Client: The target is an alpha/beta hydrolase fold-3 domain-containing protein from Pseudomonadota.

Target sequence: MLATDWPAYDATLPKNLVRAAYAISGLFDLEPLVGTSVNKALGLDRAAARSASPLFWKAPAGATLDAVVGGNESSEYHRQSRTIVDVWGKAGVATQFDVVTDANHFTAIAPLADPGSAMVARLTQLRQI

Starting binder: QNRIVVVQNQFPPPDPDEFFDDDDFEFGFVEAVVFDEDDNLVITLVLGGFRYTVVIDEDGNALRATRRRV

Predicted structure:
């Protein structure tokens, strides 16, 4: 059996967030990951994790952040999104938190396949800000 | 140019009870979310062995919603 490469994906927000970000199952504080099996692929120590964590950056006042999680995702994914929405929201970012009912970590993106979904409608709306 | 950045975390959940082995892994990832030169929202994603393409015009009307086996 051939080894399967996982798709490359940035788990955090880009540092040069210009106007709006739509984060599905996002991780914004990487420090809790250092002791988990996920870190075997990431190789972070605590200092690197904190540096890569948007939660501790200067919040980009005036930008927009939507954080979205699946309803069946772990409490840590929910905590991650709720925390950055709260912290960045208090610092002047326009924030929104949404839950995809009955979705797990992978099916949280399923509404993107439905042009009538609230998720697609929100992305269309973000074009205009 | 102003951009919307869609970020999807594809790392397995840190909770061991939510991990799947390779034989049971369900692939789901956002391939692209972009605005084309006519300001249509173009979404592509892979989920459950299918690639979905959704195109929404600037007024919110669905111009296309298709799927194709990957």
């Amino acid at each position: 059996m051939l080894a399967t490469d996982w798709p490359a994906y940035d788990a955090t927000l880009p540092k040069n967030l210009v106007r709006a970000a739509y984060a599905i199952s996002g991780l914004f504080d990487l420090e809790p990951l250092v002791g988990t099996s996920v870190n075997k692929a990431l190789g972070l120590d605590r200092a690197a994790a904190r540096s890569a964590s948007p939660l501790f950056w200067k919040a980009p006042a005036g930008a927009t952040l939507d954080a979205v999680v699946g309803g069946n995702e772990s409490s840590e994914y929910h905590r991650q999104s709720r925390t950055i929405v709260d912290v960045w929201g208090k610092a002047g970012v326009a924030t929104q938190f949404d839950v995809v009912t009955d979705a797990n970590h992978f099916t949280a993106i399923a509404p993107l396949a439905d042009p009538g979904s609230a998720m697609v409608a929100r992305l269309t709306q973000l074009r205009q800000i | 140019q102003n951009r919307i950045v869609v970020v999807q975390n594809q790392f397995p959940p840190p909770d061991p009870d939510e991990f799947f082995d390779d034989d049971d892994f369900e692939f789901g990832f956002v391939e692209a979310v972009v605005f084309d030169e006519d300001d249509n929202l173009v979404i592509t994603l892979v989920l459950g062995g299918f690639r979905y393409t959704v195109v929404i015009d600037e007024d919110g009307n669905a111009l296309r919603a298709t799927r194709r086996r990957v």

Consultant: None of these binders has been made or tested, so all structures and outcomes are predictions.

Client: What does Q10M+V30Y+F35H+L45F do to the binder?

Consultant: Binder Gln10 grazes target His105, Val30 and Leu45 share target Ile109, and Phe35 meets target Arg127. The variant ranks far worse than the start, with no reliable pose. Larger rings at 30 and 45 may crowd their shared patch.

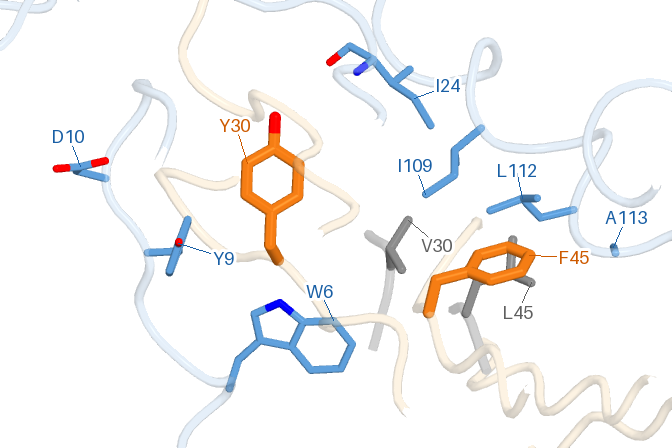
L45F+V30Y near target Ile109, Leu112 and Ala113, with old side chains gray, new ones orange and target residues blue. The close-ups each come from a single predicted structure, whose polar contacts are dashed; the text goes by what most predictions agree on, which may be fewer bonds.

Client: What about E26D+D39N+L41I+D57A?

Consultant: Of these binder residues, only Leu41 makes firm contact, with target Leu123. This step ranks worse. Ile41 switches to target Arg127, which also hydrogen-bonds to the binder backbone at 39 and 57. Losing Leu123 may outweigh those gains.

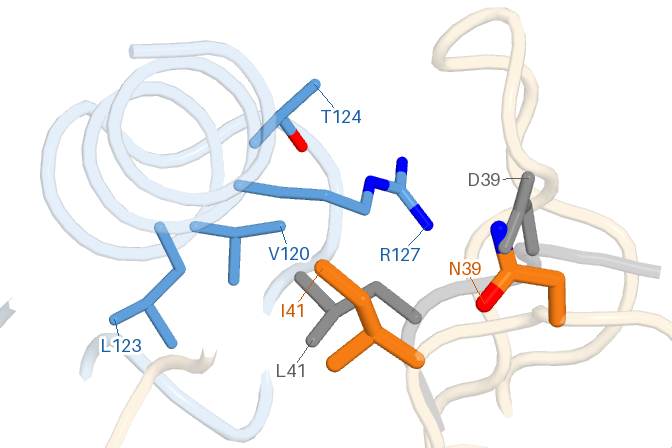
L41I+D39N beside target Leu123 and Arg127.

Client: And N2D+P14A+D15E+E26D?

Consultant: Binder Asn2 hydrogen-bonds to target Arg19, and binder Pro14 rests against target Leu33 and Tyr77. The ranking is essentially unchanged, so the start remains the running best. Asp2 forms a salt bridge with Arg19 while Ala14 loses contact; these effects may cancel, or both may matter little.

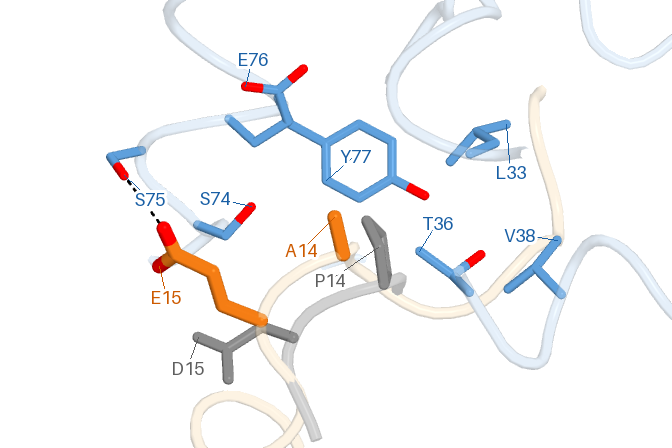
P14A+D15E near target Leu33 and Tyr77.

Client: How does V5R+N9P+F27Y+V54N fare?

Consultant: Binder Val5 pairs with the target strand at Ala20 and Tyr22, and Asn9 hydrogen-bonds to target Ile24, Ser25, Tyr77 and His105. Phe27 has no steady partner, and Val54 touches target Ala113 and Pro115. The variant is expected to be a stronger binder and becomes the running best.

Arg5 keeps the backbone pairing. Pro9, lacking an amide hydrogen, trades hydrogen bonds for packing. Tyr27 reaches target Phe106, and Asn54 hydrogen-bonds to the backbone of target Leu112. Aromatic packing and a new polar anchor may both help, but no mutation is isolated.

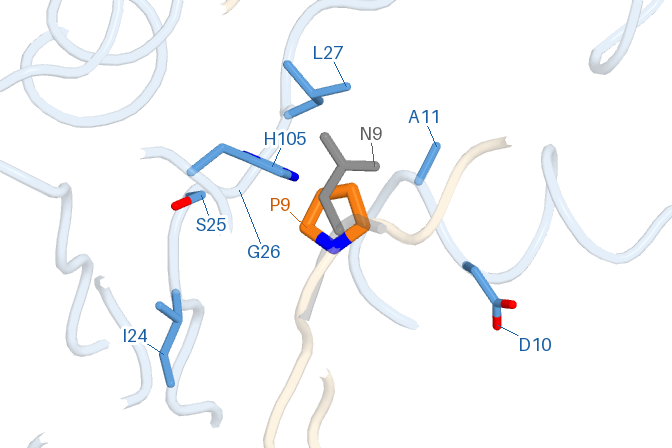
N9P beside target Ser25, Gly26, Leu27 and His105.

Client: From there, what about D24I+L47A+D57E?

Consultant: Binder Asp24 and Asp57 make backbone hydrogen bonds with target Asn104 and Arg127 respectively, and Leu47 covers target Ala110. A weaker binder is expected. Glu57 keeps its bond, but Ile24 and Ala47 disengage, and binder Phe25 leaves target Phe106. Alanine is probably too short to replace Leu47.

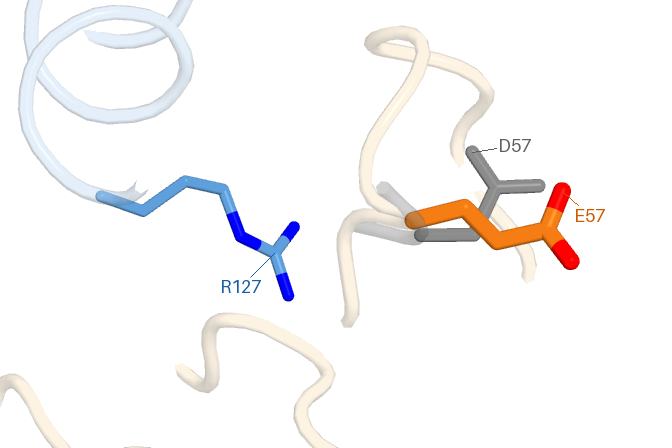
D57E beside target Arg127.

Client: What happens with I4V+V30T+I56A?

Consultant: Binder Ile4 lies against target Leu123, Leu126 and Arg127, Val30 against target Ile109, and Ile56 against target Pro115 and Val120. This ranks far worse. Val4 retains only Leu126, Thr30 still meets Ile109, and Ala56 just brushes Val120. The shorter side chains likely underfill this hydrophobic surface.

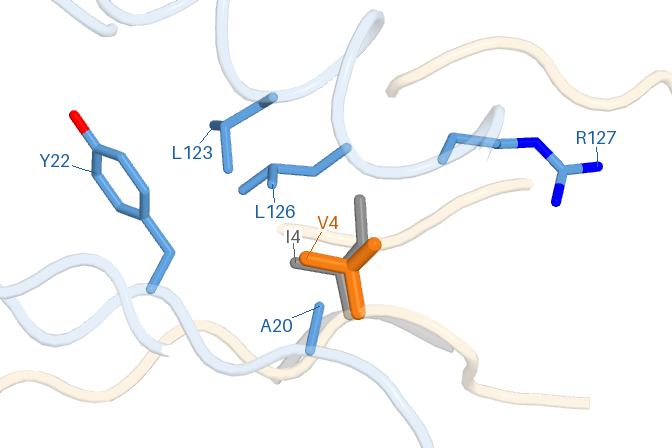
I4V near target Leu123, Leu126 and Arg127.

Client: And I4Y+F20H+V33D?

Consultant: Binder Ile4 holds that same helical patch, Phe20 touches target Tyr77 and His105, and Val33 has no lasting target contact. The result ranks far worse, and its placement is uncertain. Aspartate, a poor strand former, might destabilize the binder, but the cause is unresolved.

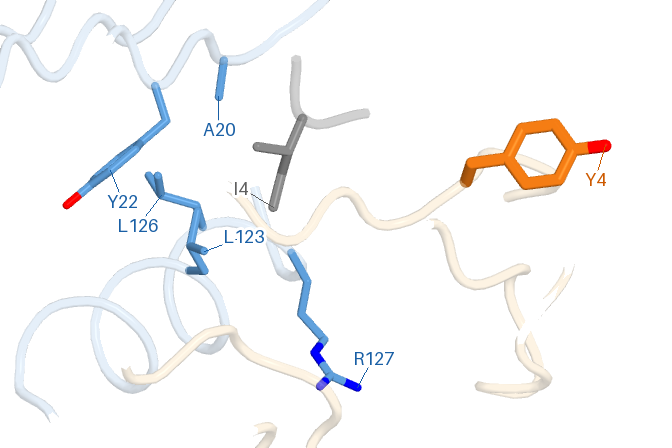
I4Y overlaid on the earlier pose, near target Leu123 and Leu126.

Client: What about E26Y+F35Y+Y52L?

Consultant: Binder Glu26 skims target Phe106 and Thr107, while Phe35 and Tyr52 lean on target Arg127 and Ala113 respectively. This is expected to be a much weaker binder. No dependable pose emerges, so disturbed aromatic packing is only a guess.

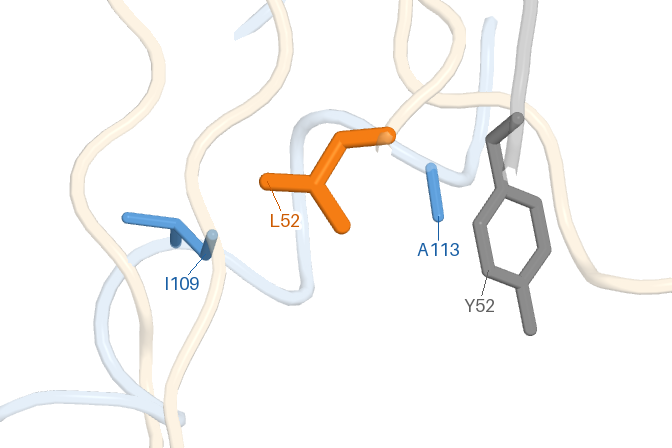
Y52L overlaid on the earlier pose, near target Ile109 and Ala113.

Client: How about R5W+P9L+L45V+E58D?

Consultant: Binder Arg5 touches target Pro14, Pro9 meets target Ser25 through Leu27 and His105, and Leu45 spans target Ile109, Leu112 and Ala113. Glu58 hardly engages. The step ranks about level and is not kept. The pose shifts, with Trp5 losing Pro14, Leu9 retaining only Leu27, and Val45 losing Ile109. Backbone pairing survives, which may explain the tolerance.

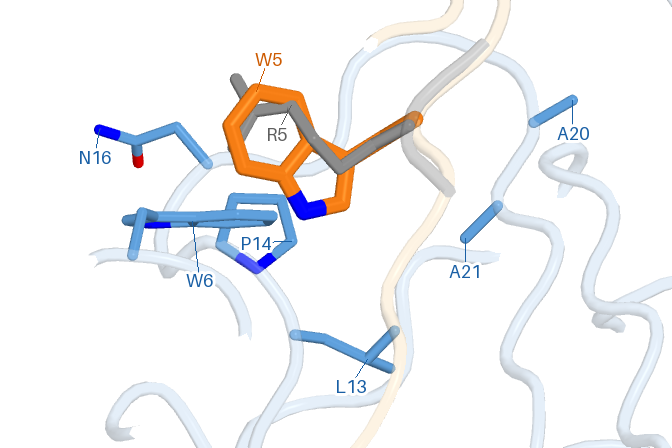
R5W near target Pro14 and Ala20.

Client: What does F11D+D15Q+D21Y+V30F do?

Consultant: Binder Phe11 contacts target Leu27 and Val38, Val30 contacts target Ile109, and both aspartates are peripheral. It ranks worse. Asp11 disengages, and Phe30 moves to target Leu112. A carboxylate probably suits the greasy patch at 11 poorly, and losing Ile109 may add to the cost.

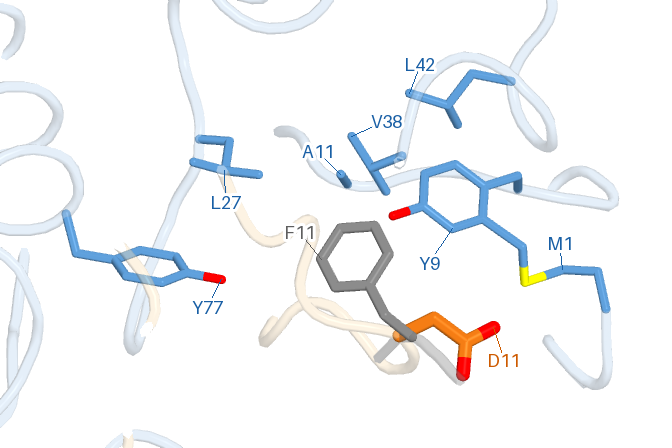
F11D near target Leu27 and Val38.

Client: And D15K+F19Y+L41V+Y52K?

Consultant: Binder Asp15 grazes target Ser37, and Phe19 nestles against target Leu33, Glu76 and Tyr77. Leu41 and Tyr52 cover target Leu123 and Ala113 respectively. A much weaker binder is expected, without a trustworthy pose. Shortening 41 and placing a charge at 52 could both undermine nonpolar packing.

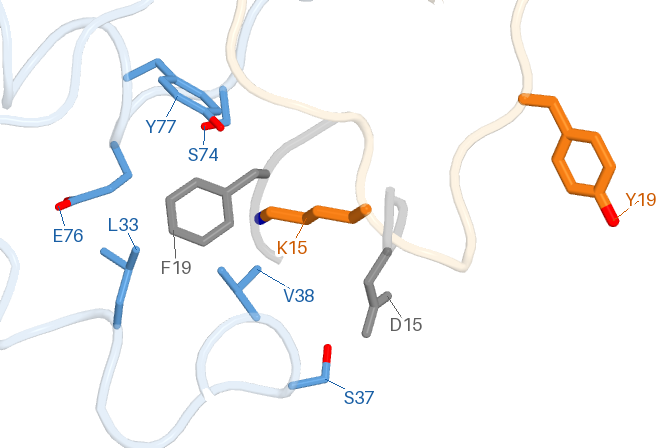
F19Y+D15K overlaid on the earlier pose, near target Leu33, Ser37 and Tyr77.

Client: What about I4Y+V7Y+I56Y+E58W?

Consultant: Binder Ile4 and Ile56 meet the target helix spanning Val120 to Arg127, which Glu58 only brushes. Val7 pairs with the backbone of target Tyr22 and Ile24. The ranking hardly moves, and the running best stays.

Tyr4 hydrogen-bonds to the backbone of target Leu123, Tyr7 adds target Leu13, Pro14 and Ala21, Tyr56 reaches target Thr124, and Trp58 lies on target Arg127 and Gln128. Losses elsewhere, including binder Asn54's hydrogen bond, may offset this. Tyrosine can apparently fit at 4, casting suspicion on its earlier companions, F20H+V33D.

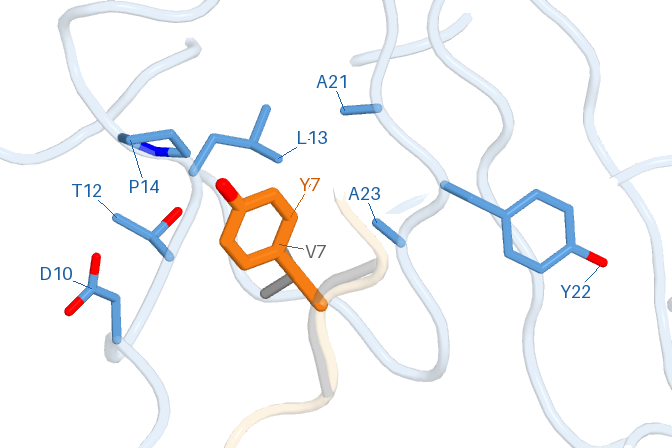
V7Y near target Leu13, Pro14 and Ala21.

Client: How does F19L+D39L+L47V compare?

Consultant: Binder Phe19 occupies the patch around target Tyr77, Asp39's backbone bonds to target Arg127, and Leu47 touches target Ala110. This ranks worse. Leu39 keeps the bond and Val47 adds target Thr107, but Leu19 detaches. The missing ring may contribute, as may the lost charge near Arg127.

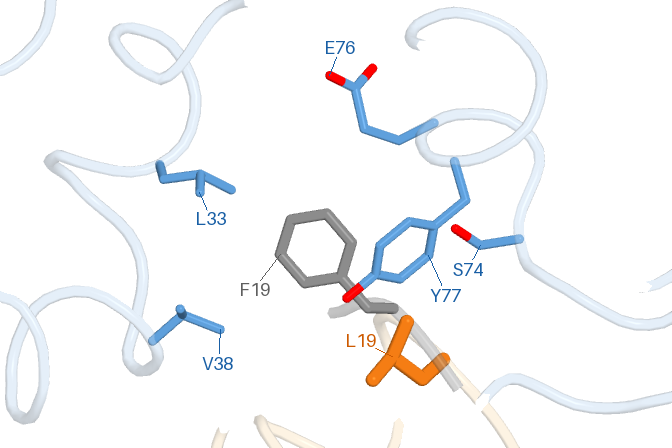
F19L near target Leu33, Glu76 and Tyr77.

Client: And I4L+E26D+A32S?

Consultant: Binder Ile4 contacts target Leu123, Leu126 and Arg127, while Glu26 and Ala32 have little or no contact. The variant ranks better and becomes the running best. Leu4 sits against target Ala20 and Leu126; Asp26 and Ser32 have no steady partners. Binder Val7 gains target Ala23, and Pro9 exchanges target Gly26 and Leu27 for Ile24 and Ile109. Leucine's different branching may let the strand settle better, though the other mutations could contribute.

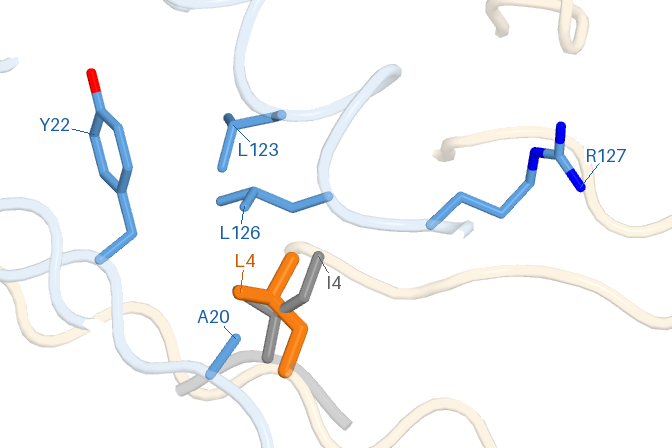
I4L near target Ala20, Leu123 and Leu126.

Client: What about Q1M+F19I+L41K+D57K?

Consultant: Binder Gln1 and Phe19 lack steady contacts in this design, Asp57 grazes target Thr124, and Leu41 covers target Leu123. The step ranks far worse and cannot be placed reliably. Lysine's charge against Leu123 is a plausible cause.

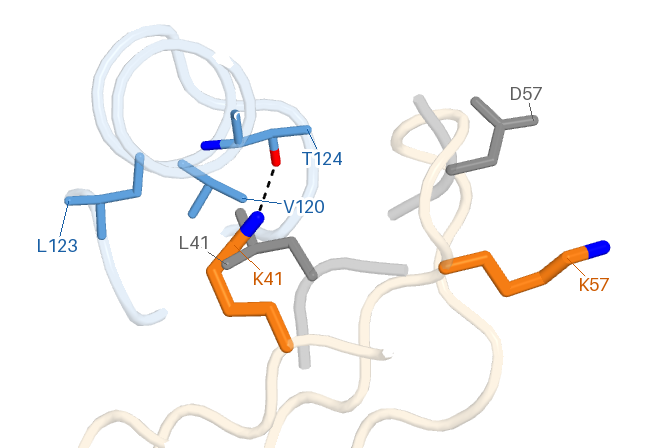
L41K+D57K near target Val120, Leu123 and Thr124.

Client: And N2Y+R5M+G28V?

Consultant: Binder Asn2 is now unengaged, Arg5 touches target Pro14, and Gly28 skims target Ile109. This is expected to be a weaker binder. Met5 preserves its contacts, Tyr2 gains target Val18, and Val28 meets target Phe106 and Ile109. However, binder Val7 and Pro9 lose their recently gained packing, perhaps because Val28 competes for Ile109.

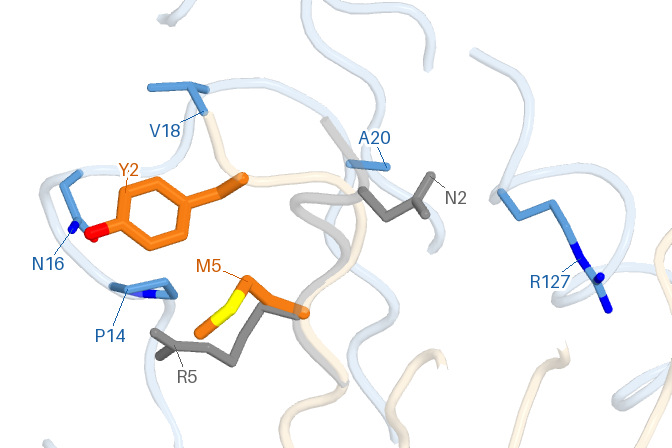
R5M+N2Y near target Pro14 and Val18.

Client: Which design is best overall?

Consultant: The one carrying V5R+N9P+F27Y+V54N and I4L+E26D+A32S. It ranks better than the start, with a confidently predicted interface.

Final binder: QNRLRVVQPQFPPPDPDEFFDDDDFDYGFVESVVFDEDDNLVITLVLGGFRYTNVIDEDGNALRATRRRV

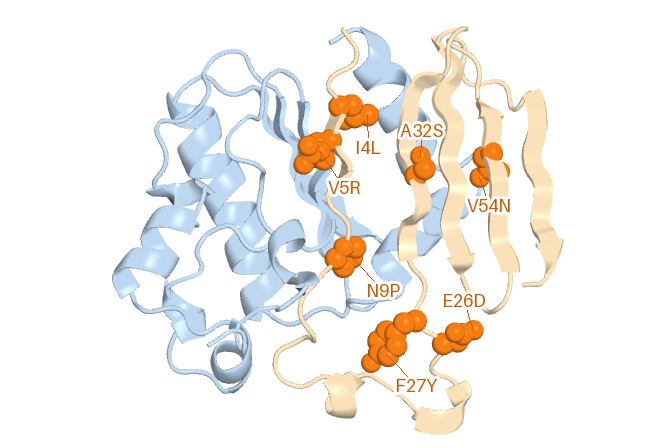
The final complex, with the target pale blue, the binder pale orange and mutated side chains as orange spheres.

Client: What does this target want from a binder?

Consultant: The predictions favor a binder strand whose backbone at 3, 5 and 7 pairs with target Ala20, Tyr22 and Ile24, flanked by the nonpolar Leu4 and Pro9. Side chains at 5 and 7 have some freedom.

They also favor a hydrophobic sheet over the target helices: binder Val30, Leu45, Leu47 and Tyr52 across target Ile109 to Ala113, and binder Leu41, Ile43 and Ile56 around target Val120 and Leu123. Binder rings at 20, 25 and 27 gather around target Phe106, and Asn54 bonds to the target backbone. Target Arg127 receives packing from binder Phe35 and salt bridges from Asp39 and Glu58.

They disfavor shrinking 4 and 56 together or putting charges against nonpolar patches. Every step altering binder position 30, 35, 41, 47 or 52 ranks worse, though always with other mutations present. Extra bulk and extra contacts do not by themselves bring a better predicted binder.